User: The target is the mycothiol-dependent maleylpyruvate isomerase metal-binding domain-containing protein from Tsukamurella, perhaps just one domain of it, and the binder is a nanobody. Both chains are numbered sequentially.
Target sequence: MTTSLWFDSIAADGARIAATDPAVLDRPVPSCPGWTVRDLVIHTGAANRWATMFLQAGPDSKERFAPDVSDAPDGAALLDWYSGVVAALLDELRAHDPDEPARAFIGRTRARFWMRRMTQEVSVHRWDLQNSLPGGAEPIDPAVAADGITELTQMQMPLIIGKQGLGDHLDGATIAVVATDTGDEWVLRLRKDGVDVLGGEDALAPADVTLRGTASDLELVLWRRLPVDTVDLRGERSILDGLLDTLVI
Starting nanobody, the first baseline: EVQLVESGGGLVQAGGFLRLSCELRGSDFDFYGAAWFRQAPGKEREFVAGMSFKAIYAEFVKGRFTISRDNAKSTVYLQMSSLKPEDTAIYFCARSLFPRSLSNPKSYYYWGRGTQVTVSS

Backbone model:
């Protein structure tokens, strides 16, 4: 994705969050058990501020910090508060070259890490908010969702599997993820302590399980927002179930 | 390298108070998520309290415990009051980068060795 697509996505989905009817702030968010819409908005603002703080601190900072959201007001004013928070995030993101060094919670990286991470944070939580409402959620933009699947395979899966491990029966299993609307494909080989993204000839072998659907549905299934039956699954479902049981944030 | 060091456990009478502490040592990484879990003999580990931007508590806590943190000291606390014999367990500190699911033990990457809390009737 280009930086303009990340920034436009944050702006559009941030505006959708900020346009929320204040009357729904106390509704539960089914995809985030234990949260109200109010909690979701404050959480998203905290994450946006955390990214802003990391970018402002710079790549060499050793400072420890957490986002302060004690200024989040009660009631309808919360939505104006969030509008200001996401606007400040966008101002900060736009001030950085995507390839310049940056600091993240995972160590030293590039500024594009935060551009992608905040695009996914805002987009998925916009979906979570709309999913709490009677009208249902708009899908995640296909390009944003495909980029989110790529991020998941490159960052969250290696991190989570590396710490939690996978059961022995999953070691060596292969998963193909096929986005029917974008044409993107990801072929994964699971390991007890990690995951490989296969390419070239290694990706051509039949996978043990294949998921097919829109990029939005695939991302949301992989993040346990939608049931597996939302997408077309062929092959060994138990492999996917084992992976999803491990992918908890 | 990364270590979570719990302290503050011990023997206390029912109705009593304890303050558990959990210090993070050996890491330059920022760990925004923190939680306390407990495990009584023969039982599964269960969620007690967690925090990121806000604190959440297991239903059985009912306002008796408070989770808090001091980022300058890299320390997380569990203030326990109105203790009951059923609170007897080993209490474990857990930390993670930025967990969404505070109550799921799989959301936490680092765990302390635990500190024993025993509440006599």
């Amino acid at each position: 994705m280009t930086t303009s697509l990340w920034f436009d996505s944050i702006a559009a989905d941030g505006a959708r969050i900020a346009a929320t009817d204040p009357a729904v702030l106390d509704r539960p968010v089914p995809s985030c058990p234990g949260w109200t819409v109010r909690d979701l908005v404050i959480h998203t603002g905290a994450a946006n501020r955390w990214a802003t703080m990391f970018l402002q601190a710079g790549p060499d900072s050793k400072e420890r910090f957490a986002p302060d959201v004690s200024d989040a007001p009660d009631g309808a004013a919360l939505l104006d508060w969030y509008s200001g928070v996401v606007a400040a995030l966008l101002d900060e993101l736009r001030a950085h070259d995507p390839d310049e060094p940056a600091r993240a919670f995972i160590g030293r990286t590039r500024a594009r890490f935060w551009m992608r991470r905040m695009t996914q944070e805002v987009s998925v939580h916009r979906w979570d908010l709309q999913n709490s409402l009677p009208g249902g959620a708009e899908p995640i933009d296909p390009a944003v969702a495909a980029d989110g699947i790529t991020e998941l395979t490159q960052m969250q899966m290696p991190l989570i599997i590396g710490k939690q491990g996978l059961g022995d029966h999953l070691d060596g299993a292969t998963i193909a993820v096929v986005a029917t609307d974008t044409g993107d494909e990801w072929v994964l080989r699971l390991r007890k302590d990690g995951v490989d993204v296969l390419g070239g000839e290694d990706a051509l072998a039949p996978a043990d399980v294949t998921l097919r659907g829109t990029a939005s549905d695939l991302e949301l299934v992989l993040w346990r927002r939608l049931p597996v039956d939302t997408v077309d699954l062929r092959g060994e479902r138990s492999i996917l179930d084992g992976l999803l049981d491990t992918l908890v944030i | 390298e990364v270590q979570l060091v719990e302290s503050g456990g011990g023997l206390v009478q029912a109705g009593g108070f304890l303050r558990l502490s959990c210090e993070l040592r050996g890491s330059d990484f920022d760990f925004y998520g923190a939680a306390w879990f407990r495990q009584a003999p023969g039982k599964e580990r269960e969620f007690v309290a967690g925090m990121s931007f806000k604190a959440i508590y297991a239903e059985f806590v009912k306002g008796r415990f408070t989770i808090s943190r001091d980022n300058a000291k890299s320390t997380v606390y569990l203030q326990m009051s109105s203790l009951k014999p059923e609170d007897t367990a080993i209490y474990f500190c857990a930390r993670s980068l930025f967990p969404r699911s505070l109550s799921n033990p799989k959301s936490y990457y680092y765990w302390g060795r635990g500190t024993q809390v025993t509440v006599s009737s």
Everything said here about structure and binding is computed from models, and no experiment has yet tested it. Would phenylalanine in place of Tyr32, in CDR1, hurt how this binder sticks to the target?

Reply: No, it's predicted to help. Tyr32 of the binder lies against the target's Trp50, Ala66 and Pro67. Phe32 keeps Pro67 and reaches Ala46 instead of the other two. The tyrosine's hydroxyl has no recorded hydrogen bond to the target, so a likely reason is that losing it costs little and leaves a greasier ring for a mostly nonpolar pocket. The model does lose a salt bridge between the binder's Asp30 and the target's Arg103, yet the mutant still comes out ahead. Phe32 joins the baseline.

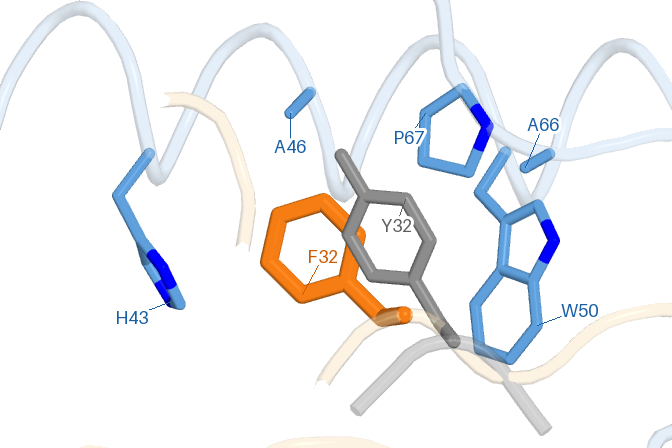
Phenylalanine in place of Tyr32, with the old side chain in gray, the new one in orange and target residues including Trp50, Ala66 and Pro67 in blue. Here and below, any dashes link polar atoms that lie close in one sampled model; the description keeps to bonds found in a majority of the models.

User: Take that baseline and make four edits at once: lysine in place of Phe29 (CDR1), methionine in place of Lys54 (CDR2), and, in CDR3, methionine in place of Leu97 and tyrosine in place of Phe98. Would the binder bind better or worse?

Reply: Worse, by prediction. Phe29 sits among the target's Trp50, Phe54 and Phe105, and Lys29 keeps only faint contact with Arg64 and Ile106. Lys54 has a salt bridge with the target's Asp39; Met54 can't form one and rests on Ile42 and His43. Met97 trades Trp50 for Ile106 and Leu159 while keeping Phe105, and Tyr98 moves from Trp50 to Phe105. The whole binder also shifts on the target. Putting a charge where an aromatic ring was, and removing one that had a partner, may both contribute, but four edits together can't be separated. The baseline is unchanged.

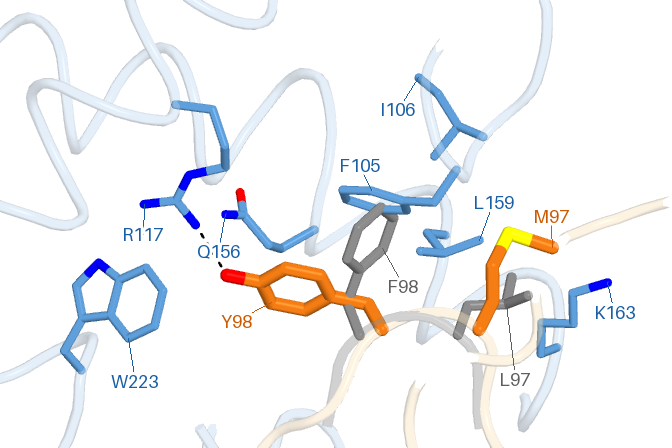
Tyrosine in place of Phe98 and methionine in place of Leu97, with the old binder laid onto the new pose, near target residues including Phe105, Ile106 and Leu159.

User: Does the binder bind the target better with lysine in place of Arg100, in CDR3?

Reply: No, about the same is expected. Arg100 touches the target's Cys32, Trp35 and Ile249, and its backbone bonds to Trp35 and pairs with the backbone of Ile249. Lys100 keeps Trp35, Ile249 and the pairing, but loses Cys32 and the backbone bond to Trp35. Lysine is also long and positively charged, which probably explains why so little changes. Arg100 stays in the baseline.

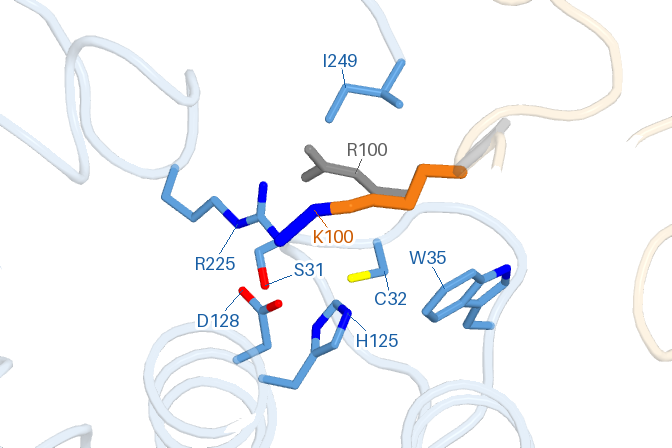
Lysine in place of Arg100, near target residues including Cys32, Trp35, Arg225 and Ile249.

User: Could you give me your best estimate of whether this set strengthens, weakens or preserves binding: glycine in place of Asp28 (CDR1), isoleucine in place of Phe53 (CDR2), and leucine in place of Phe98 and lysine in place of Asn104 (both CDR3)?

Reply: Weakens it, by this estimate. Gly28 keeps the hydrogen bond to the target's Arg103, since the binder's backbone makes it. Ile53 holds on to Asp39 and Ile42 but gives up His43. Leu98 actually touches more than Phe98 did, adding His43 and Ala47 to Trp50. Asn104 has only a slight contact with Val248, and Lys104 has none that lasts. Nearby, Arg100 swings away from Trp35 toward Trp223 and Arg225. The smaller, ringless side chain at 53 may be part of the cost, but no edit is isolated here. The baseline stands.

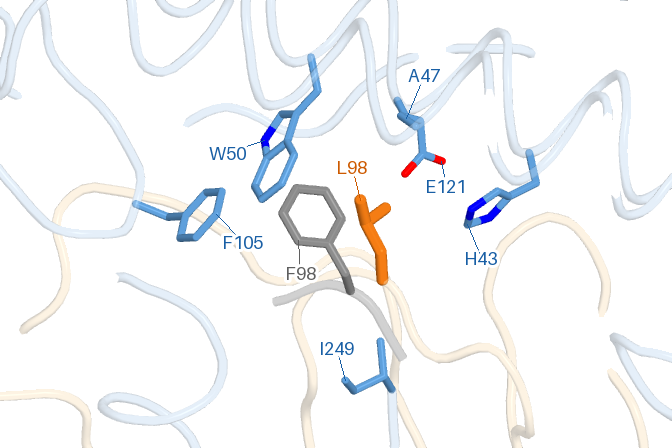
Leucine in place of Phe98, near target residues including His43, Ala47 and Trp50.

User: Would phenylalanine in place of Leu97, in CDR3, hurt how this binder sticks to the target?

Reply: No, it should help, according to the models. Leu97 sits against the target's Trp50 and Phe105. Phe97 keeps Phe105, leaves Trp50, and gains Ile106 and Leu159. The likely reason is that a larger aromatic ring covers more of this greasy patch. Phe29 of the binder rearranges too: it gains Ile106 and a backbone hydrogen bond to Arg64, but loses Trp50 and Phe54. Phe97 is carried forward, so the baseline now has Phe32 and Phe97.

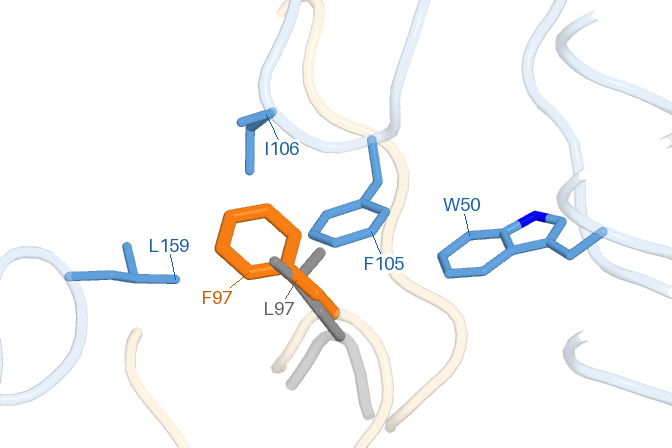
Phenylalanine in place of Leu97, near target residues Trp50, Phe105, Ile106 and Leu159.

User: Now asparagine in place of Asp28 (CDR1), with arginine in place of Phe97, arginine in place of Lys106 and phenylalanine in place of Tyr108 (all CDR3). Would the binder bind better or worse?

Reply: Far worse, apparently, and the models don't settle on a reliable placement for this mutant, so there are no new contacts to read. The old ones show what is at stake. Phe97 fills the patch formed by the target's Phe105, Ile106 and Leu159. Lys106 bonds through its backbone to Gln164 and through its side chain to the backbone of Asp245, and also lies against Val248. Tyr108 contributes a backbone bond to Gln164, while Asp28 makes only slight contact. A charged arginine in the greasy patch at 97 is a plausible culprit, though not a proven one. The baseline is kept.

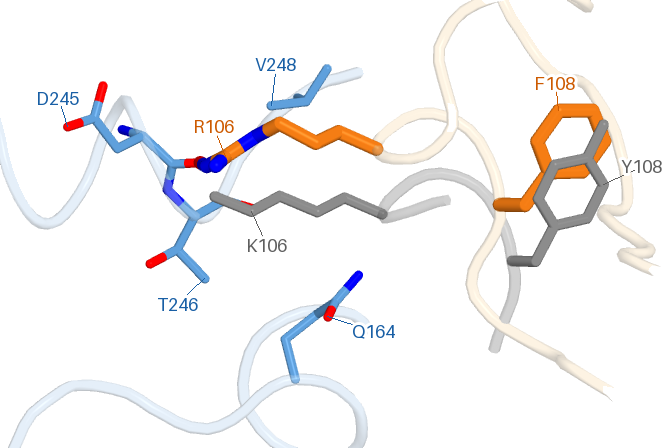
Arginine in place of Lys106 and phenylalanine in place of Tyr108, near target residues Gln164, Asp245, Thr246 and Val248.

User: Does the binder bind the target better with glutamate in place of Ser103, in CDR3?

Reply: No, about the same is predicted. Ser103 has no lasting contact with the target, and neither does Glu103. The edit adds a negative charge, but with nothing of the target in reach it probably has little to act on. Ser103 remains.

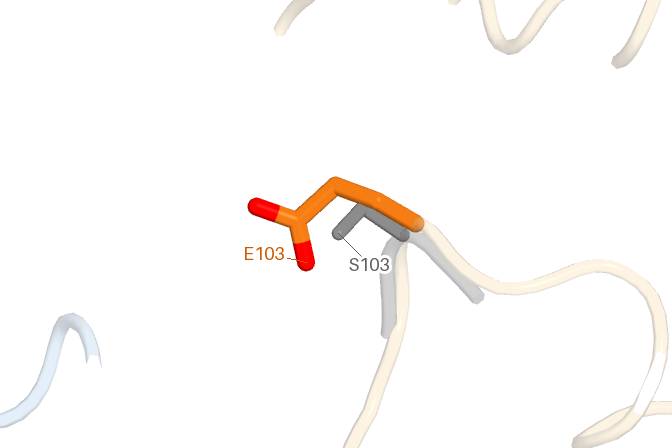
Glutamate in place of Ser103, with no target residue close enough to be drawn.

User: What is your best estimate for histidine in place of Tyr109, also in CDR3: does it strengthen, weaken or preserve binding?

Reply: Preserves it, by this estimate. Tyr109 lies against the target's Leu159, Ile160 and Lys163. His109 keeps Ile160, touches Gln164, and gains a side-chain hydrogen bond to the backbone of Val248. Histidine is smaller but more polar, so the new bond may make up for the lost surface. Elsewhere, Arg100 loses its backbone pairing with Ile249. Tyr109 stays in the baseline for now.

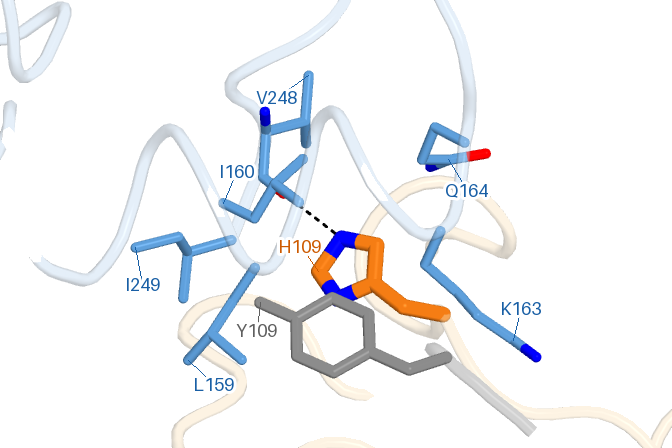
Histidine in place of Tyr109, near target residues including Leu159, Ile160, Lys163 and Val248.

User: Would this combination hurt how the binder sticks to the target: lysine in place of Ser27 (CDR1), tryptophan in place of Phe53 (CDR2), and leucine in place of Phe98 and glycine in place of Tyr110 (both CDR3)?

Reply: No, likely no real effect in the predictions. Ser27 loses its backbone bond to the target's Arg64 when it becomes lysine. Trp53 keeps Asp39, Ile42 and His43 and swaps Trp35 for Val69, so a large aromatic ring still fills that spot. Leu98 touches the same His43, Ala47 and Trp50 as Phe98. Gly110 has no side chain to hold Lys163, which Tyr110 both touches and hydrogen-bonds. Asp30, meanwhile, gains a salt bridge with Arg64. Gains and losses may simply cancel, and the combination hides any individual effect. The baseline doesn't move.

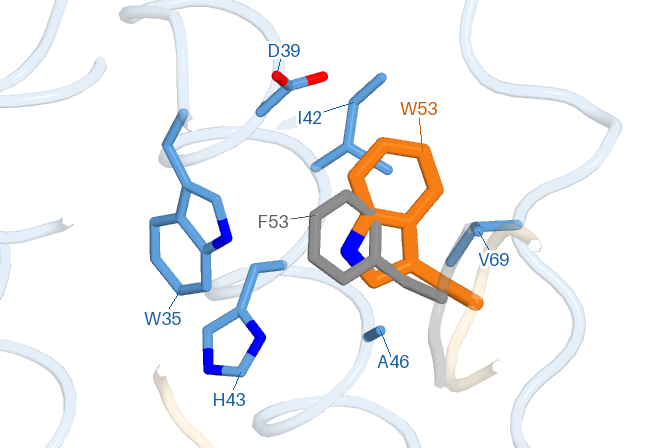
Tryptophan in place of Phe53, near target residues including Trp35, Asp39, Ile42, His43 and Val69.

User: Next, four edits in CDR3: tyrosine in place of Phe98, threonine in place of Arg100, leucine in place of Lys106 and serine in place of Tyr108. Would the binder bind better or worse?

Reply: Far worse, by prediction. Tyr98 keeps Trp50 but loses His43 and Ala47. Arg100, which in this baseline forms a salt bridge with the target's Glu121 and touches Trp35, His43 and Ile249, becomes a threonine that reaches only Trp35. Leu106 loses both hydrogen bonds of Lys106, to Gln164 and to the backbone of Asp245, and just grazes Val248. Ser108 does find Ile160 and pairs with the backbone of Val248. The broad loss of polar contacts probably matters, but the blame can't be divided among the four. The baseline holds.

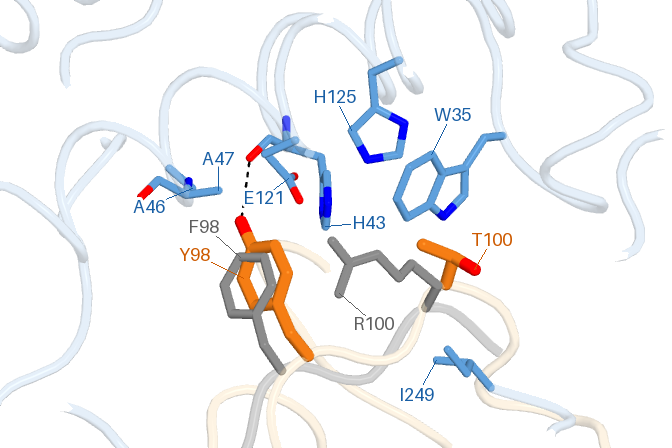
Tyrosine in place of Phe98 and threonine in place of Arg100, near target residues including Trp35, His43, Glu121 and Ile249.

User: Does the binder bind the target better with these CDR3 edits: alanine in place of Pro99, alanine in place of Ser107, glutamate in place of Tyr108 and histidine in place of Tyr109?

Reply: Yes, better, as modelled. The most striking change is at 108. Tyr108 offers only a backbone bond to Gln164, whereas Glu108 forms a salt bridge with the target's Lys163, bonds to it through the backbone as well, touches Ile160 and pairs with the backbone of Val248. Ala99 settles against Trp35. Ala107 gives up the side-chain bond Ser107 made to the backbone of Ile249, and His109 keeps just a backbone bond to Lys163. Opposite charges meeting at Lys163 would be a sensible reason for the gain, but only His109 has been tried alone, with little effect, so the credit stays shared. All four edits join Phe32 and Phe97 in the baseline.

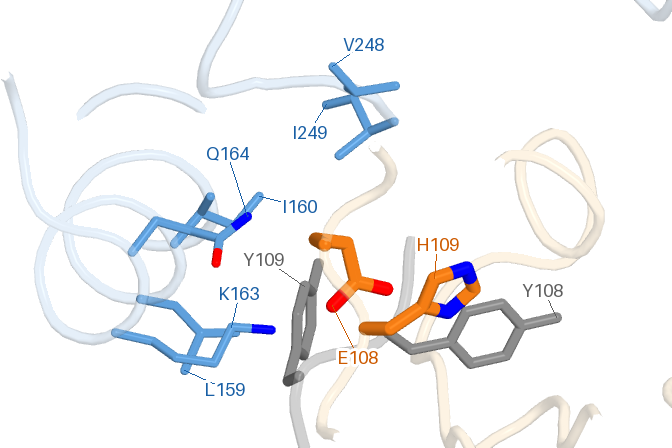
Histidine in place of Tyr109 and glutamate in place of Tyr108, near target residues including Ile160, Lys163, Gln164 and Val248.

User: What is your best estimate for arginine in place of Phe31, in CDR1: stronger, weaker or preserved binding?

Reply: Much weaker, by this estimate. The direct contacts don't explain it well, because Phe31 and Arg31 both make only marginal contact with the target's Trp50. The neighbors show more: Phe29 loses Ile106 and Leu159, and Asp30 loses its backbone pairing with Phe105. Perhaps a charged side chain sits poorly in this largely aromatic stretch of CDR1 and disturbs the residues beside it. Phe31 stays.

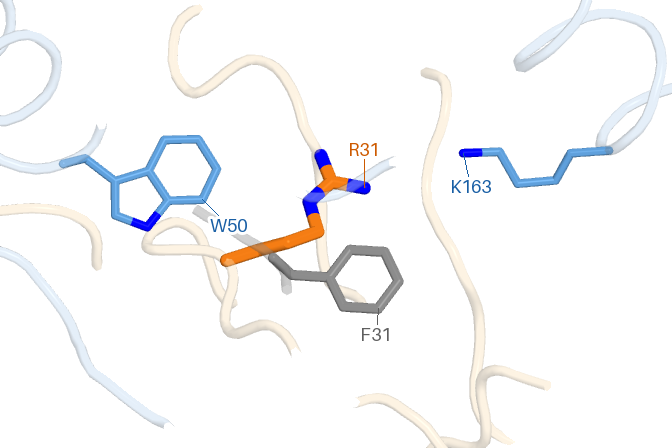
Arginine in place of Phe31, near target residues Trp50 and Lys163.

User: Would valine in place of Arg100 hurt how this binder sticks to the target?

Reply: No, likely no real effect, on these predictions. In the current baseline, Arg100's side chain bonds to the backbones of the target's Ser31 and Arg224 and touches Cys32, Trp35 and Arg225. Val100 drops all of that, rests on Ile249 and pairs with its backbone. Arg100 also sits close to Arg225, which carries the same charge, so removing that repulsion may offset the lost bonds. The baseline keeps Arg100.

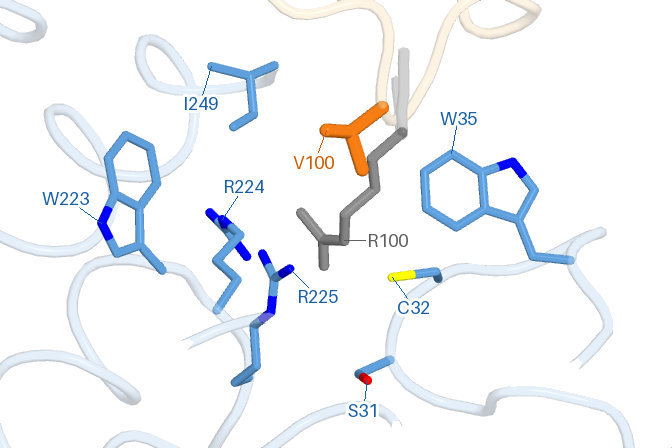
Valine in place of Arg100, near target residues including Ser31, Trp35, Arg224, Arg225 and Ile249.

User: Would the binder bind better or worse after aspartate in place of Tyr110, in CDR3?

Reply: Neither, it should be similar. Tyr110 lies against the target's Lys163; Asp110 stays there and adds a salt bridge. That sounds like a gain, but Glu108 already pairs with Lys163, so a second acid may add little. Phe29 also loses its backbone bond to Arg64 and its contact with Ile106. Tyr110 is retained.

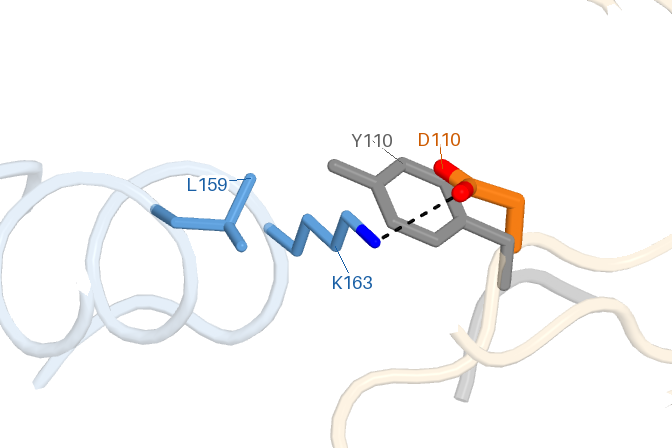
Aspartate in place of Tyr110, near target residues Leu159 and Lys163.

User: Does the binder bind the target better with glutamate in place of Asp30, in CDR1?

Reply: No, about the same is expected. Asp30 forms salt bridges with the target's Arg64 and Arg103, touches Phe54 and Phe105, and pairs with the backbone of Phe105. Glu30 keeps all of these and adds contact with Trp50 and Arg64. The charge is the same and its partners were already satisfied, which probably leaves little to gain. Phe29 loses Leu159 and Arg100 loses Trp35. Asp30 stays.

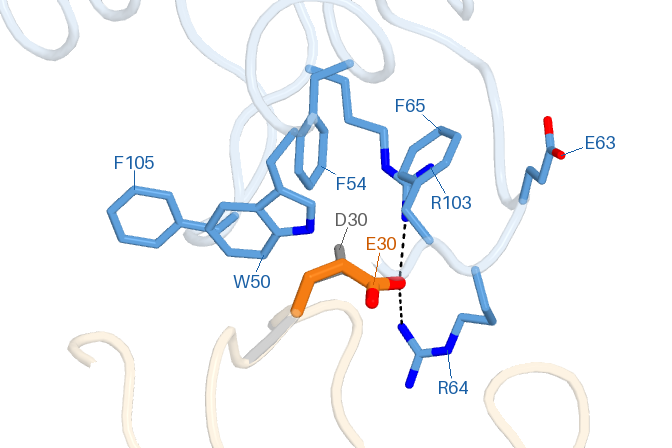
Glutamate in place of Asp30, near target residues including Trp50, Arg64, Arg103 and Phe105.

User: Which design is the overall best, then?

Reply: The baseline with six edits: Phe32, Phe97, Ala99, Ala107, Glu108 and His109. It is predicted to bind far better than the starting nanobody.
Final sequence: EVQLVESGGGLVQAGGFLRLSCELRGSDFDFFGAAWFRQAPGKEREFVAGMSFKAIYAEFVKGRFTISRDNAKSTVYLQMSSLKPEDTAIYFCARSFFARSLSNPKAEHYWGRGTQVTVSS

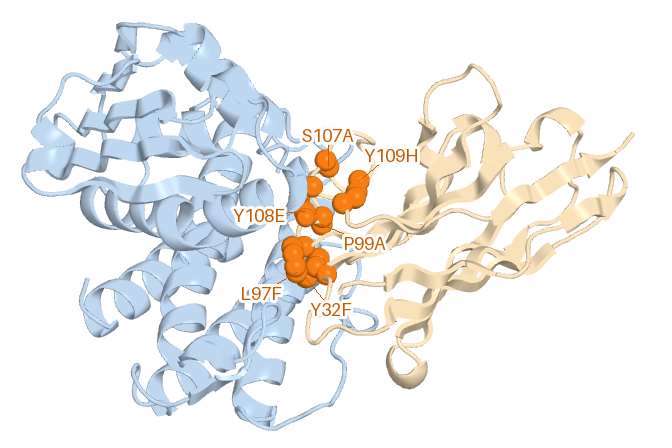
The whole final complex, with the target in pale blue, the binder in pale orange and the side chains that differ from the start as orange spheres.

User: So what does this target want from a binder?

Reply: The predictions favor greasy, aromatic side chains flanked by well-placed charges. In CDR1, Phe32 suits the pocket around His43, Ala46, Ala47, Trp50 and Pro67, and Phe29 reaches Ile106 and Leu159. Position 30 wants an acid facing Arg64 and Arg103, and aspartate and glutamate serve about equally. Arginine at 31 is best avoided.

In CDR2, a large aromatic at 53 covers Asp39, Ile42 and His43. Lys54 pairs with Asp39, and its one replacement, methionine, appears only in a weaker mixed mutant.

In CDR3, phenylalanine at 97 is favored over leucine against Phe105, Ile106 and Leu159, and a charge there looks risky. Position 98 is less clear: tyrosine appears only in weaker mixtures, while leucine gives mixed results. An acid at 108 suits Lys163, although its support comes from a joint mutant. Changes at 106 appear only in two much weaker mixtures, so caution is reasonable, even though Lys106 makes no listed contact in the final model.

Positions 100, 103, 109 and 110 tolerate the single changes tried, so they look like poor places to seek large gains. Above all, an added contact is no guarantee: several mutants gain one and are predicted to bind no better.